Reading a nanobody interface, change by change

The target is a NIPSNAP domain-containing protein from Cytophagales: MNLRVFKKLPMGQQADLLRQHGHFLAERREDSFVLRLLALGDFYAEEWRVQGEDHLLFIHLFQHPGGLSEYLRHIRLPQPL

The starting binder is a nanobody: QVQLQESGGGLVQAGGSLRLSCTTSGRTSNIIMVSWFRQAPGEEREFVGAILLINGNTYYADSVKGRFTISRDNAKNTFYLQMNSLKTEDTAVYYCAAYAVRYTDDNDVDKGYWGQGTQVTVSS

Folding the sequences together gives this model.
Amino acid sequence: MNLRVFKKLPMGQQADLLRQHGHFLAERREDSFVLRLLALGDFYAEEWRVQGEDHLLFIHLFQHPGGLSEYLRHIRLPQPL
Amino acid sequence: QVQLQESGGGLVQAGGSLRLSCTTSGRTSNIIMVSWFRQAPGEEREFVGAILLINGNTYYADSVKGRFTISRDNAKNTFYLQMNSLKTEDTAVYYCAAYAVRYTDDNDVDKGYWGQGTQVTVSS
Repeated sequence: MNLRVFKKLPMGQQADLLRQHGHFLAERREDSFVLRLLALGDFYAEEWRVQGEDHLLFIHLFQHPGGLSEYLRHIRLPQPL
Repeated sequence: QVQLQESGGGLVQAGGSLRLSCTTSGRTSNIIMVSWFRQAPGEEREFVGAILLINGNTYYADSVKGRFTISRDNAKNTFYLQMNSLKTEDTAVYYCAAYAVRYTDDNDVDKGYWGQGTQVTVSS
């Protein structure tokens, strides 16, 4: 599925598709929000929730690798060593 | 970069109403969400509610749902928190935060920008 088709779906359907077919990549915290990064098709999806709550506020969609920078900073520990 | 300033805090009796304002300035075109938080002394900062700029949808914490309303005035770059039926438990410093999303190749994606806070005191 490509980004143009996906972004037109209602958020509930987007969340369902991410749950079923998305590939979890990373998680990070921004202030009191917990952000989960997933890959699906040709794009990334970033699910925003308040820490300690299951309610999804919104999903930020992007294709540009620059959107990964905050996650790389959080996971820069030397894992492959 | 986004600057925010809260205003409208003060002393109010329980059962009363108060409207807070959050004025945004600077590079505001990339803001995707404005959120209100509150912090009582000795407590962690608590989410109050949010407004999504793309569609105007709002979301509220259960503790304030039905009593608080978030709205926006596009002409002033101002967001409001209307607080009705106030309880002493609503006493806190209230903050607004703006979240900007960038899909240029610059740094600082999804960074929150915070105001200085405004005190709300609800007396019994």

The site spans target strands bearing Phe33, Trp48, Leu57, Phe58 and His60, loops bearing Asp31 and His64, and a helix including Gly66 and Gly67. Every structure and outcome here is computed, and nothing rests on a binding measurement.

Residues are numbered sequentially along each chain, not by an antibody scheme. Each trial changes the best binder so far, called the parent sequence. The first parent has no reliably modelled position on the target.

Q: Is any binding penalty predicted from isoleucine in place of Gly112, in the binder's third binding loop, CDR3?

A: Yes, a penalty. Neither version docks convincingly, so contacts cannot explain it.

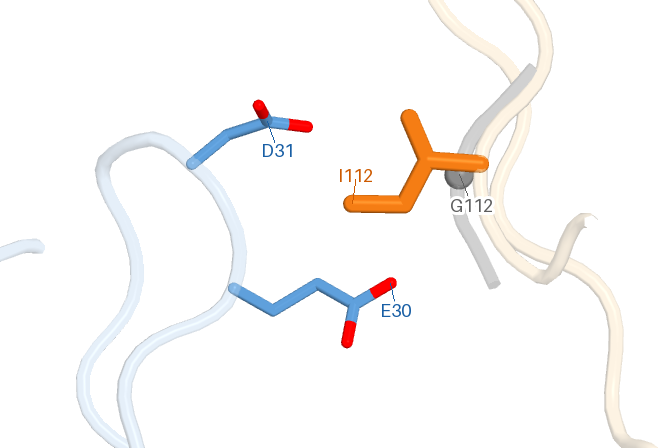
Isoleucine (orange) in place of Gly112 (gray), with target Glu30 and Asp31 (blue). In every panel, a dashed line is a polar contact in that particular model; only those that persist from model to model count as bonds in the text.

Q: Does glycine in place of Ser35, in CDR1, lose or gain predicted affinity?

A: It loses affinity. Glycine can loosen a backbone, but without a trustworthy complex that remains a guess.

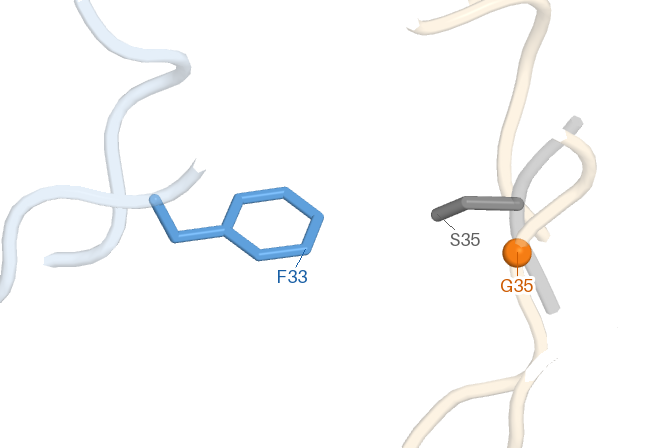
Glycine in place of Ser35, with target Phe33.

Q: Are leucine in place of Tyr103 and tyrosine in place of Gly112, both in CDR3, tolerated?

A: No, predicted affinity is lost. The binder's placement stays uncertain, and neither change can be singled out.

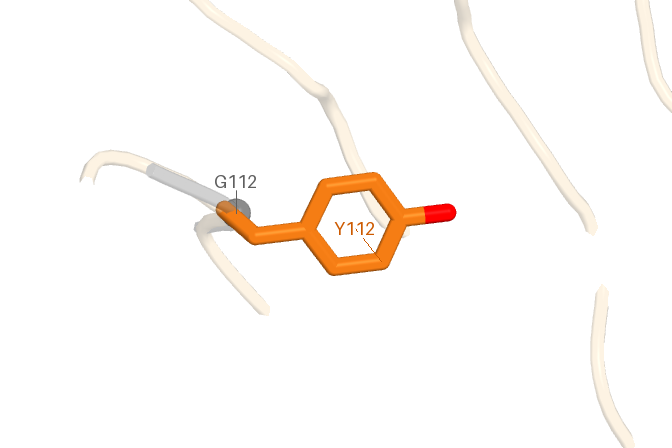
Tyrosine in place of Gly112, with the parent laid onto the variant's pose.

Q: Is there a binding penalty from valine in place of Tyr99, in CDR3?

A: Yes, one is predicted. A ring and its hydroxyl disappear, but there are no dependable contacts to compare.

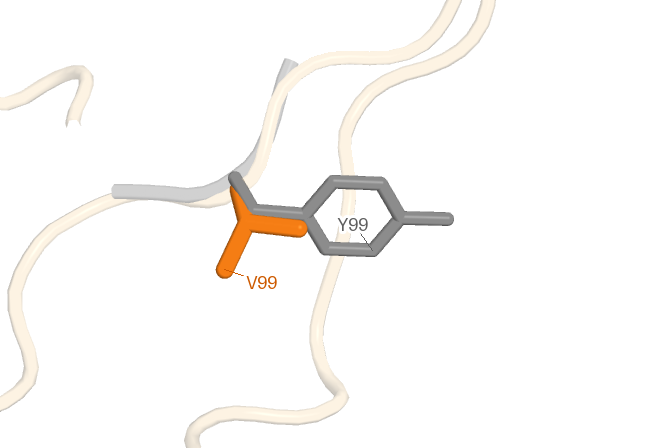
Valine in place of Tyr99, with the parent laid onto the variant's pose.

Q: Could you tell me whether tryptophan in place of Lys111, in CDR3, loses or gains affinity?

A: It loses predicted affinity. A flexible, positive side chain becomes a bulky aromatic one, with the interface still unresolved.

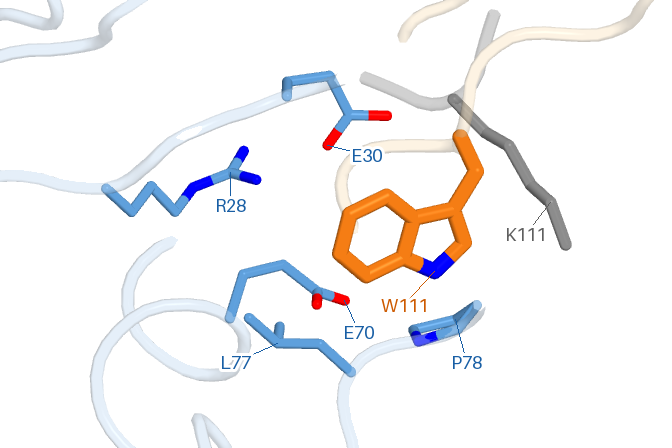
Tryptophan in place of Lys111, with target Arg28, Glu30 and Glu70.

Q: Is glutamate in place of Gly112 tolerated without loss of affinity?

A: No, computed affinity falls, again without a settled pose to show why. The starting design remains the parent sequence.

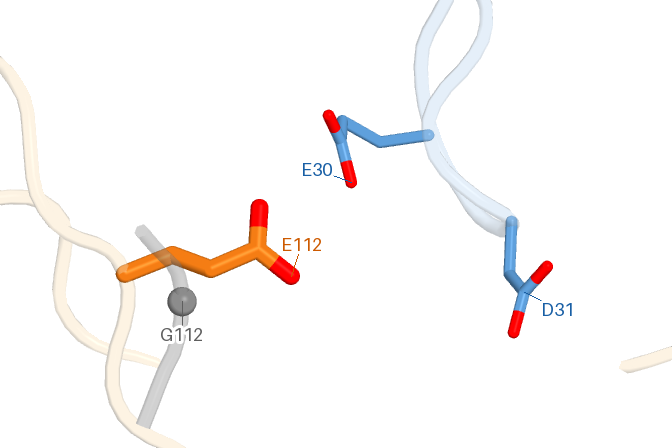
Glutamate in place of Gly112, with target Glu30 and Asp31.

Q: Any binding penalty from isoleucine in place of Leu52, in CDR2?

A: None; it brings a large predicted bonus and is carried forward. The binder now docks credibly, with its Ile52 against target Phe58. Isoleucine is the same size as leucine but branches closer to the backbone, so shape probably makes the difference.

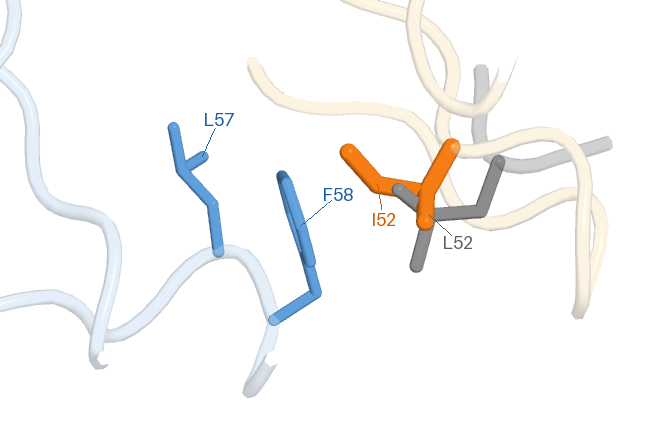
Isoleucine in place of Leu52, with target Leu57 and Phe58.

Q: Does valine in place of Tyr59, in CDR2, lose or gain affinity relative to the parent sequence?

A: It loses a great deal of predicted affinity. Tyrosine lies against target Val50, Glu53, His55 and Leu57, and hydrogen-bonds to that glutamate. Valine keeps only Leu57, suggesting that it is too short to cover this patch.

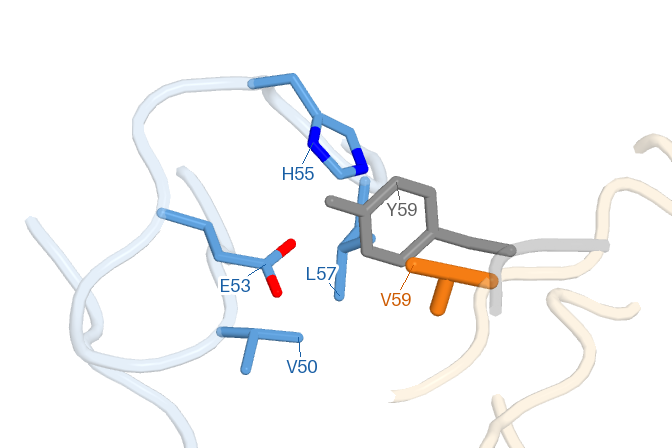
Valine in place of Tyr59, with target Val50, Glu53, His55 and Leu57.

Q: Is serine in place of Asp108, in CDR3, tolerated?

A: Yes, and predicted affinity even improves, so serine stays. Aspartate rests on target Gly67; serine keeps that contact, adds target Phe62 and hydrogen-bonds to target Arg28 and Glu46. Elsewhere, binder Arg102 gains a salt bridge to target Glu70. The smaller residue may let the loop settle better in this parent.

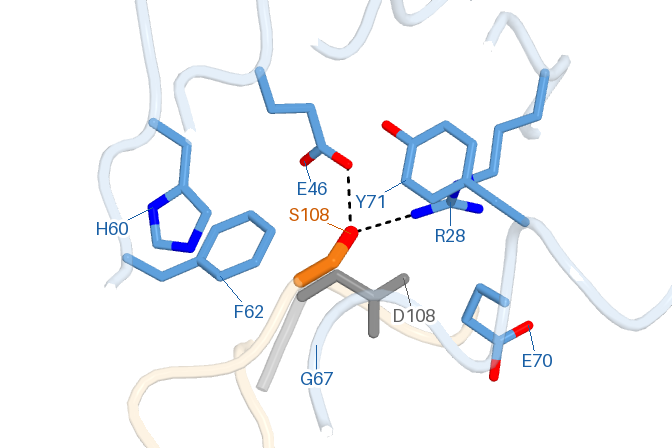
Serine in place of Asp108, with target Arg28, Glu46, Phe62 and Gly67.

Q: Any binding penalty from glycine in place of Asn107 together with isoleucine in place of Asp110, both in CDR3?

A: None; the pair earns a predicted bonus and is kept. Asn107 hydrogen-bonds with target His60 and Gly67, whereas glycine only grazes target His64. Asp110 sits near the similarly negative target Glu70, whereas isoleucine nestles against target Trp48 and His60.

The pose shifts too: the backbone of binder Asp106 gains hydrogen bonds with target His64 and Gly66, while binder Tyr59 loses its bond to target Glu53. Trading repulsion for nonpolar packing plausibly helps, but neither change is tested alone.

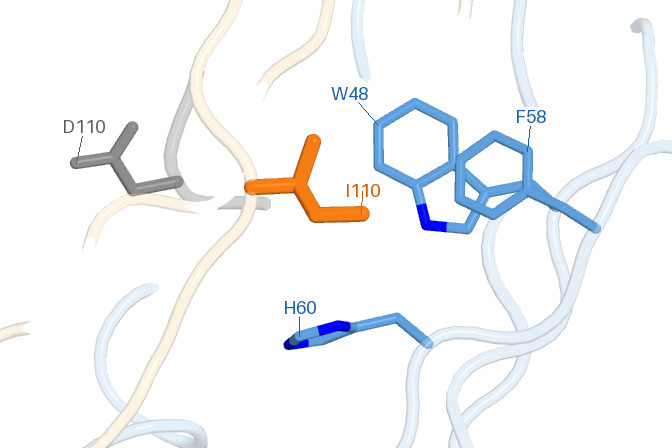
Isoleucine in place of Asp110, with target Trp48, Phe58 and His60, and the parent laid onto the variant's pose.

Q: With phenylalanine in place of Tyr99 and histidine in place of Ile110, is affinity lost or gained?

A: Predicted affinity drops sharply, and no reliable pose survives. In the parent sequence, Tyr99 hydrogen-bonds to target Asp31 and meets target Phe33 and Trp48, while Ile110 lies against target Trp48 and His60. The missing hydroxyl, the more polar histidine or both could be responsible.

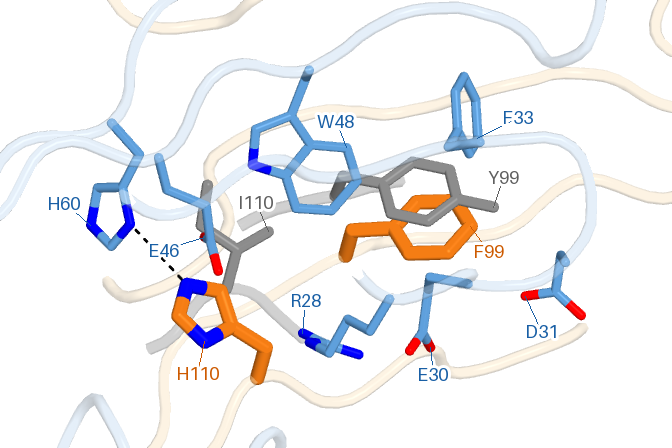
Phenylalanine in place of Tyr99 and histidine in place of Ile110, with target Asp31, Phe33, Trp48 and His60.

Q: Is methionine in place of Val101, in CDR3, tolerated?

A: Yes, with predicted affinity about unchanged, so the parent sequence stands. Valine only brushes target His60, and methionine's fuller contact there brings no evident benefit.

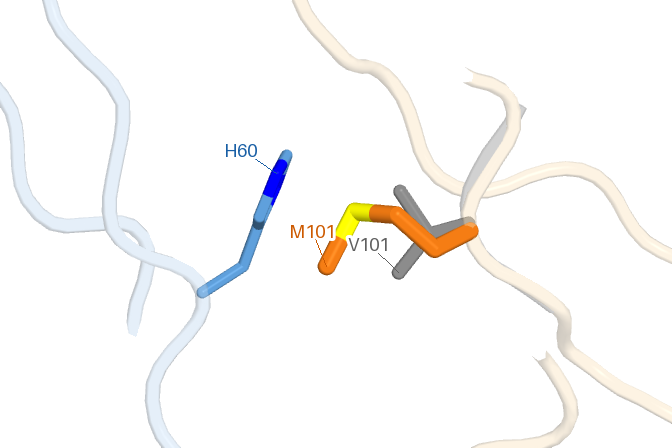
Methionine in place of Val101, with target His60.

Q: Any binding penalty from methionine in place of Ser108?

A: Essentially none is predicted, and no bonus either. Serine, which hydrogen-bonds to target His60 in the current pose, gives way to a side chain leaning on target Phe62. Binder Tyr59 also regains target Val50 and Glu53. These exchanges may cancel, and serine is retained.

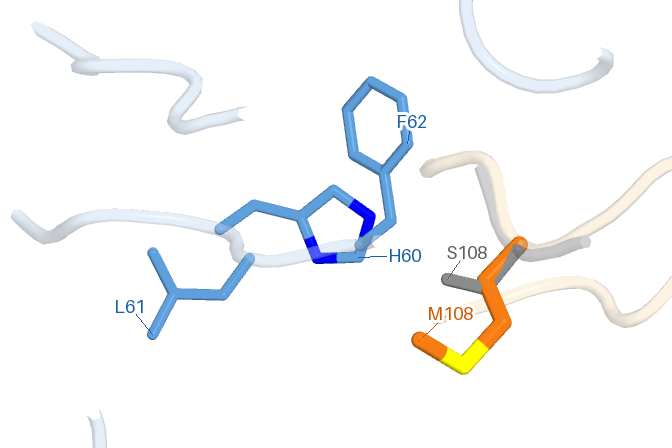
Methionine in place of Ser108, with target His60, Leu61 and Phe62.

Q: Could you say whether methionine in place of Tyr99 loses or gains affinity?

A: It is predicted to lose heavily. Methionine still contacts target Phe33 and Trp48 but lacks the hydrogen bond to target Asp31, suggesting that packing alone is insufficient here. Other effects may contribute: binder Asp62 approaches the like-charged target Glu53, and binder Lys111 loses its salt bridge to target Glu70.

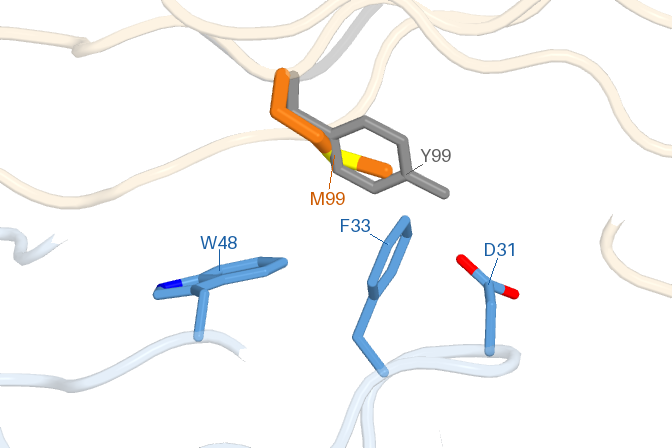
Methionine in place of Tyr99, with target Asp31, Phe33 and Trp48.

Q: Are tyrosine in place of Ser108 and histidine in place of Lys111 tolerated together?

A: Yes, computed affinity is much the same, and neither is adopted. Tyrosine lies against target Phe62 and His64 and bonds to target His60 through its backbone. Histidine gives up lysine's salt bridge and merely skims target Glu30 and Glu70, while binder Asp106 loses its backbone hydrogen bonds to the target. New packing may offset these losses.

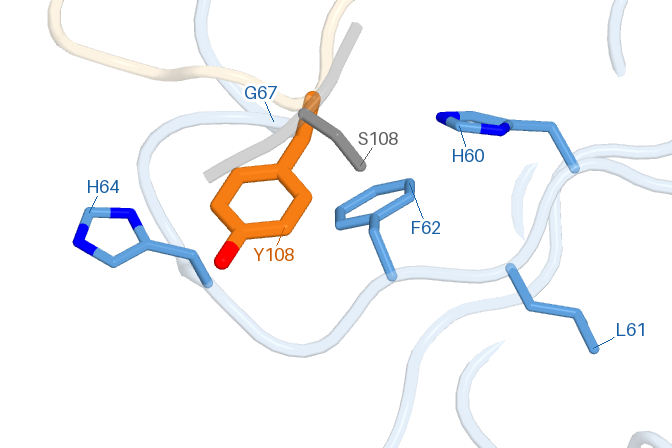
Tyrosine in place of Ser108, with target His60, Phe62 and His64.

Q: Any binding penalty from tyrosine in place of Val109, in CDR3?

A: No real penalty or bonus is predicted, so valine stays. Valine rests on target Gly67, whereas tyrosine just reaches target His60. The bridge from binder Lys111 to target Glu70 disappears again, suggesting that it is dispensable.

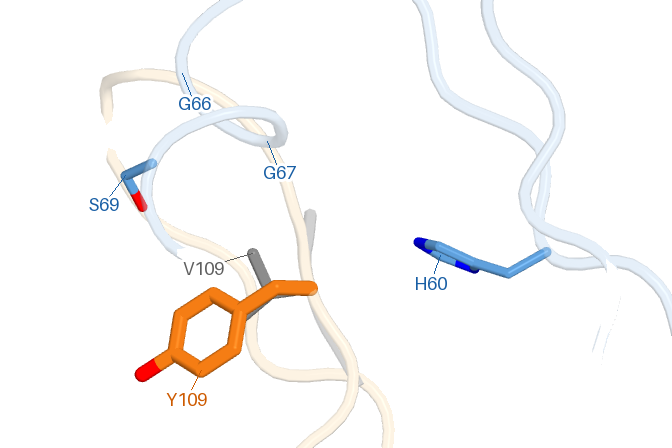
Tyrosine in place of Val109, with target His60, Gly66 and Gly67.

Q: Do aspartate in place of Ser108 and leucine in place of Val109 lose or gain affinity?

A: Neither gain nor loss is predicted, and the parent sequence stands. Leucine keeps valine's contact with target Gly67, and aspartate bonds to target His60 through its backbone. Serine's earlier advantage over aspartate may therefore depend on the surrounding loop.

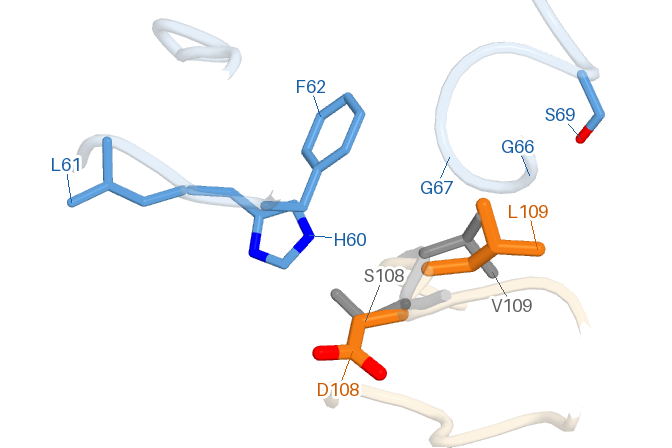
Aspartate in place of Ser108 and leucine in place of Val109, with target His60 and Gly67.

Q: Is arginine in place of Ile32, in CDR1, tolerated?

A: Yes, and modelled affinity even improves, so arginine is kept. Both side chains sit against target Phe58, so the contacts alone do not explain the gain. Attraction between arginine's positive charge and the aromatic ring is one possibility.

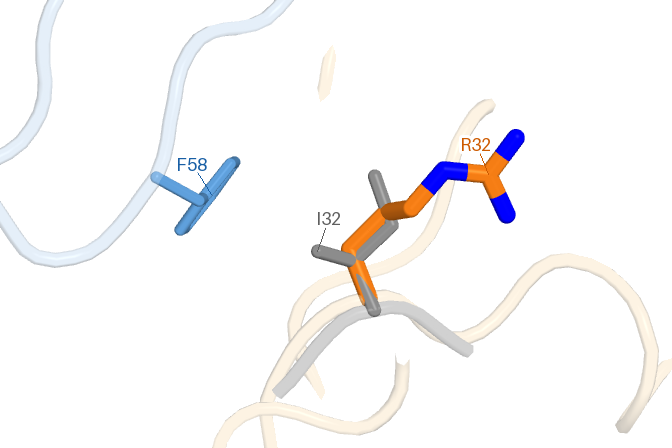
Arginine in place of Ile32, with target Phe58.

Q: Any binding penalty from lysine in place of Ser35 with aspartate in place of Gly112?

A: Yes, a large predicted penalty, and the binder no longer docks reliably. In the parent sequence, Ser35 scarcely meets target Phe33, and Gly112 has no consistent target partner. Larger, charged residues may not fit, though their separate effects are unknown.

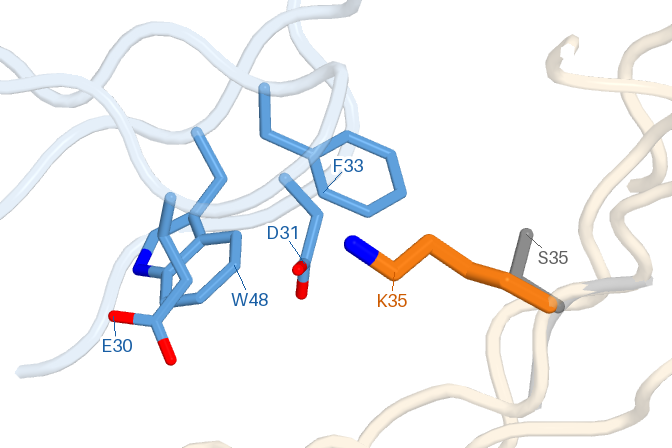
Lysine in place of Ser35, with target Glu30, Asp31, Phe33 and Trp48, and the variant laid onto the parent's pose.

The best design overall carries Arg32, Ile52, Gly107, Ser108 and Ile110, and is predicted to bind far better than the start: QVQLQESGGGLVQAGGSLRLSCTTSGRTSNIRMVSWFRQAPGEEREFVGAIILINGNTYYADSVKGRFTISRDNAKNTFYLQMNSLKTEDTAVYYCAAYAVRYTDDGSVIKGYWGQGTQVTVSS

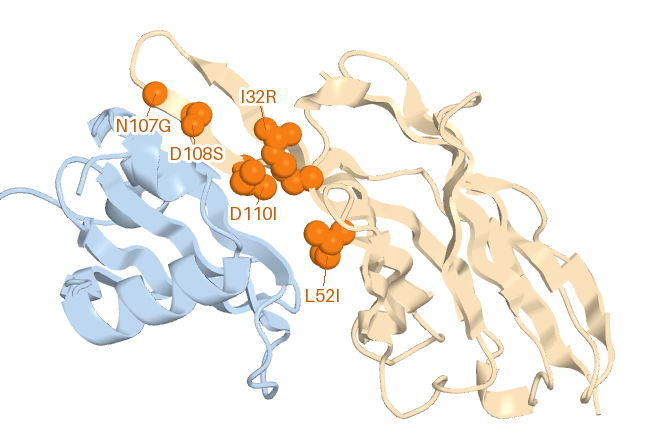
The final complex, with the target pale blue, the binder pale orange and the side chains that differ from the start as orange spheres.

The predictions favor a binder that covers the target's aromatic strand residues. Binder Ile52 and Arg32 meet target Phe58, while binder Met33 and the nonpolar Ile110 reach both it and target Trp48. The binder's framework residues Phe37 and Phe47, never varied here, cover target Phe33.

They also favor tyrosine at binder position 59, for its reach across target His55 and Leu57, and at 99, where it combines ring packing with a hydrogen bond to target Asp31. Binder positions 101, 108 and 109 are more forgiving once the loop carries Gly107 and Ile110. The changes to avoid are replacing either tyrosine and, less certainly, putting an acidic or polar residue at 110, replacing Ser35 or enlarging Gly112.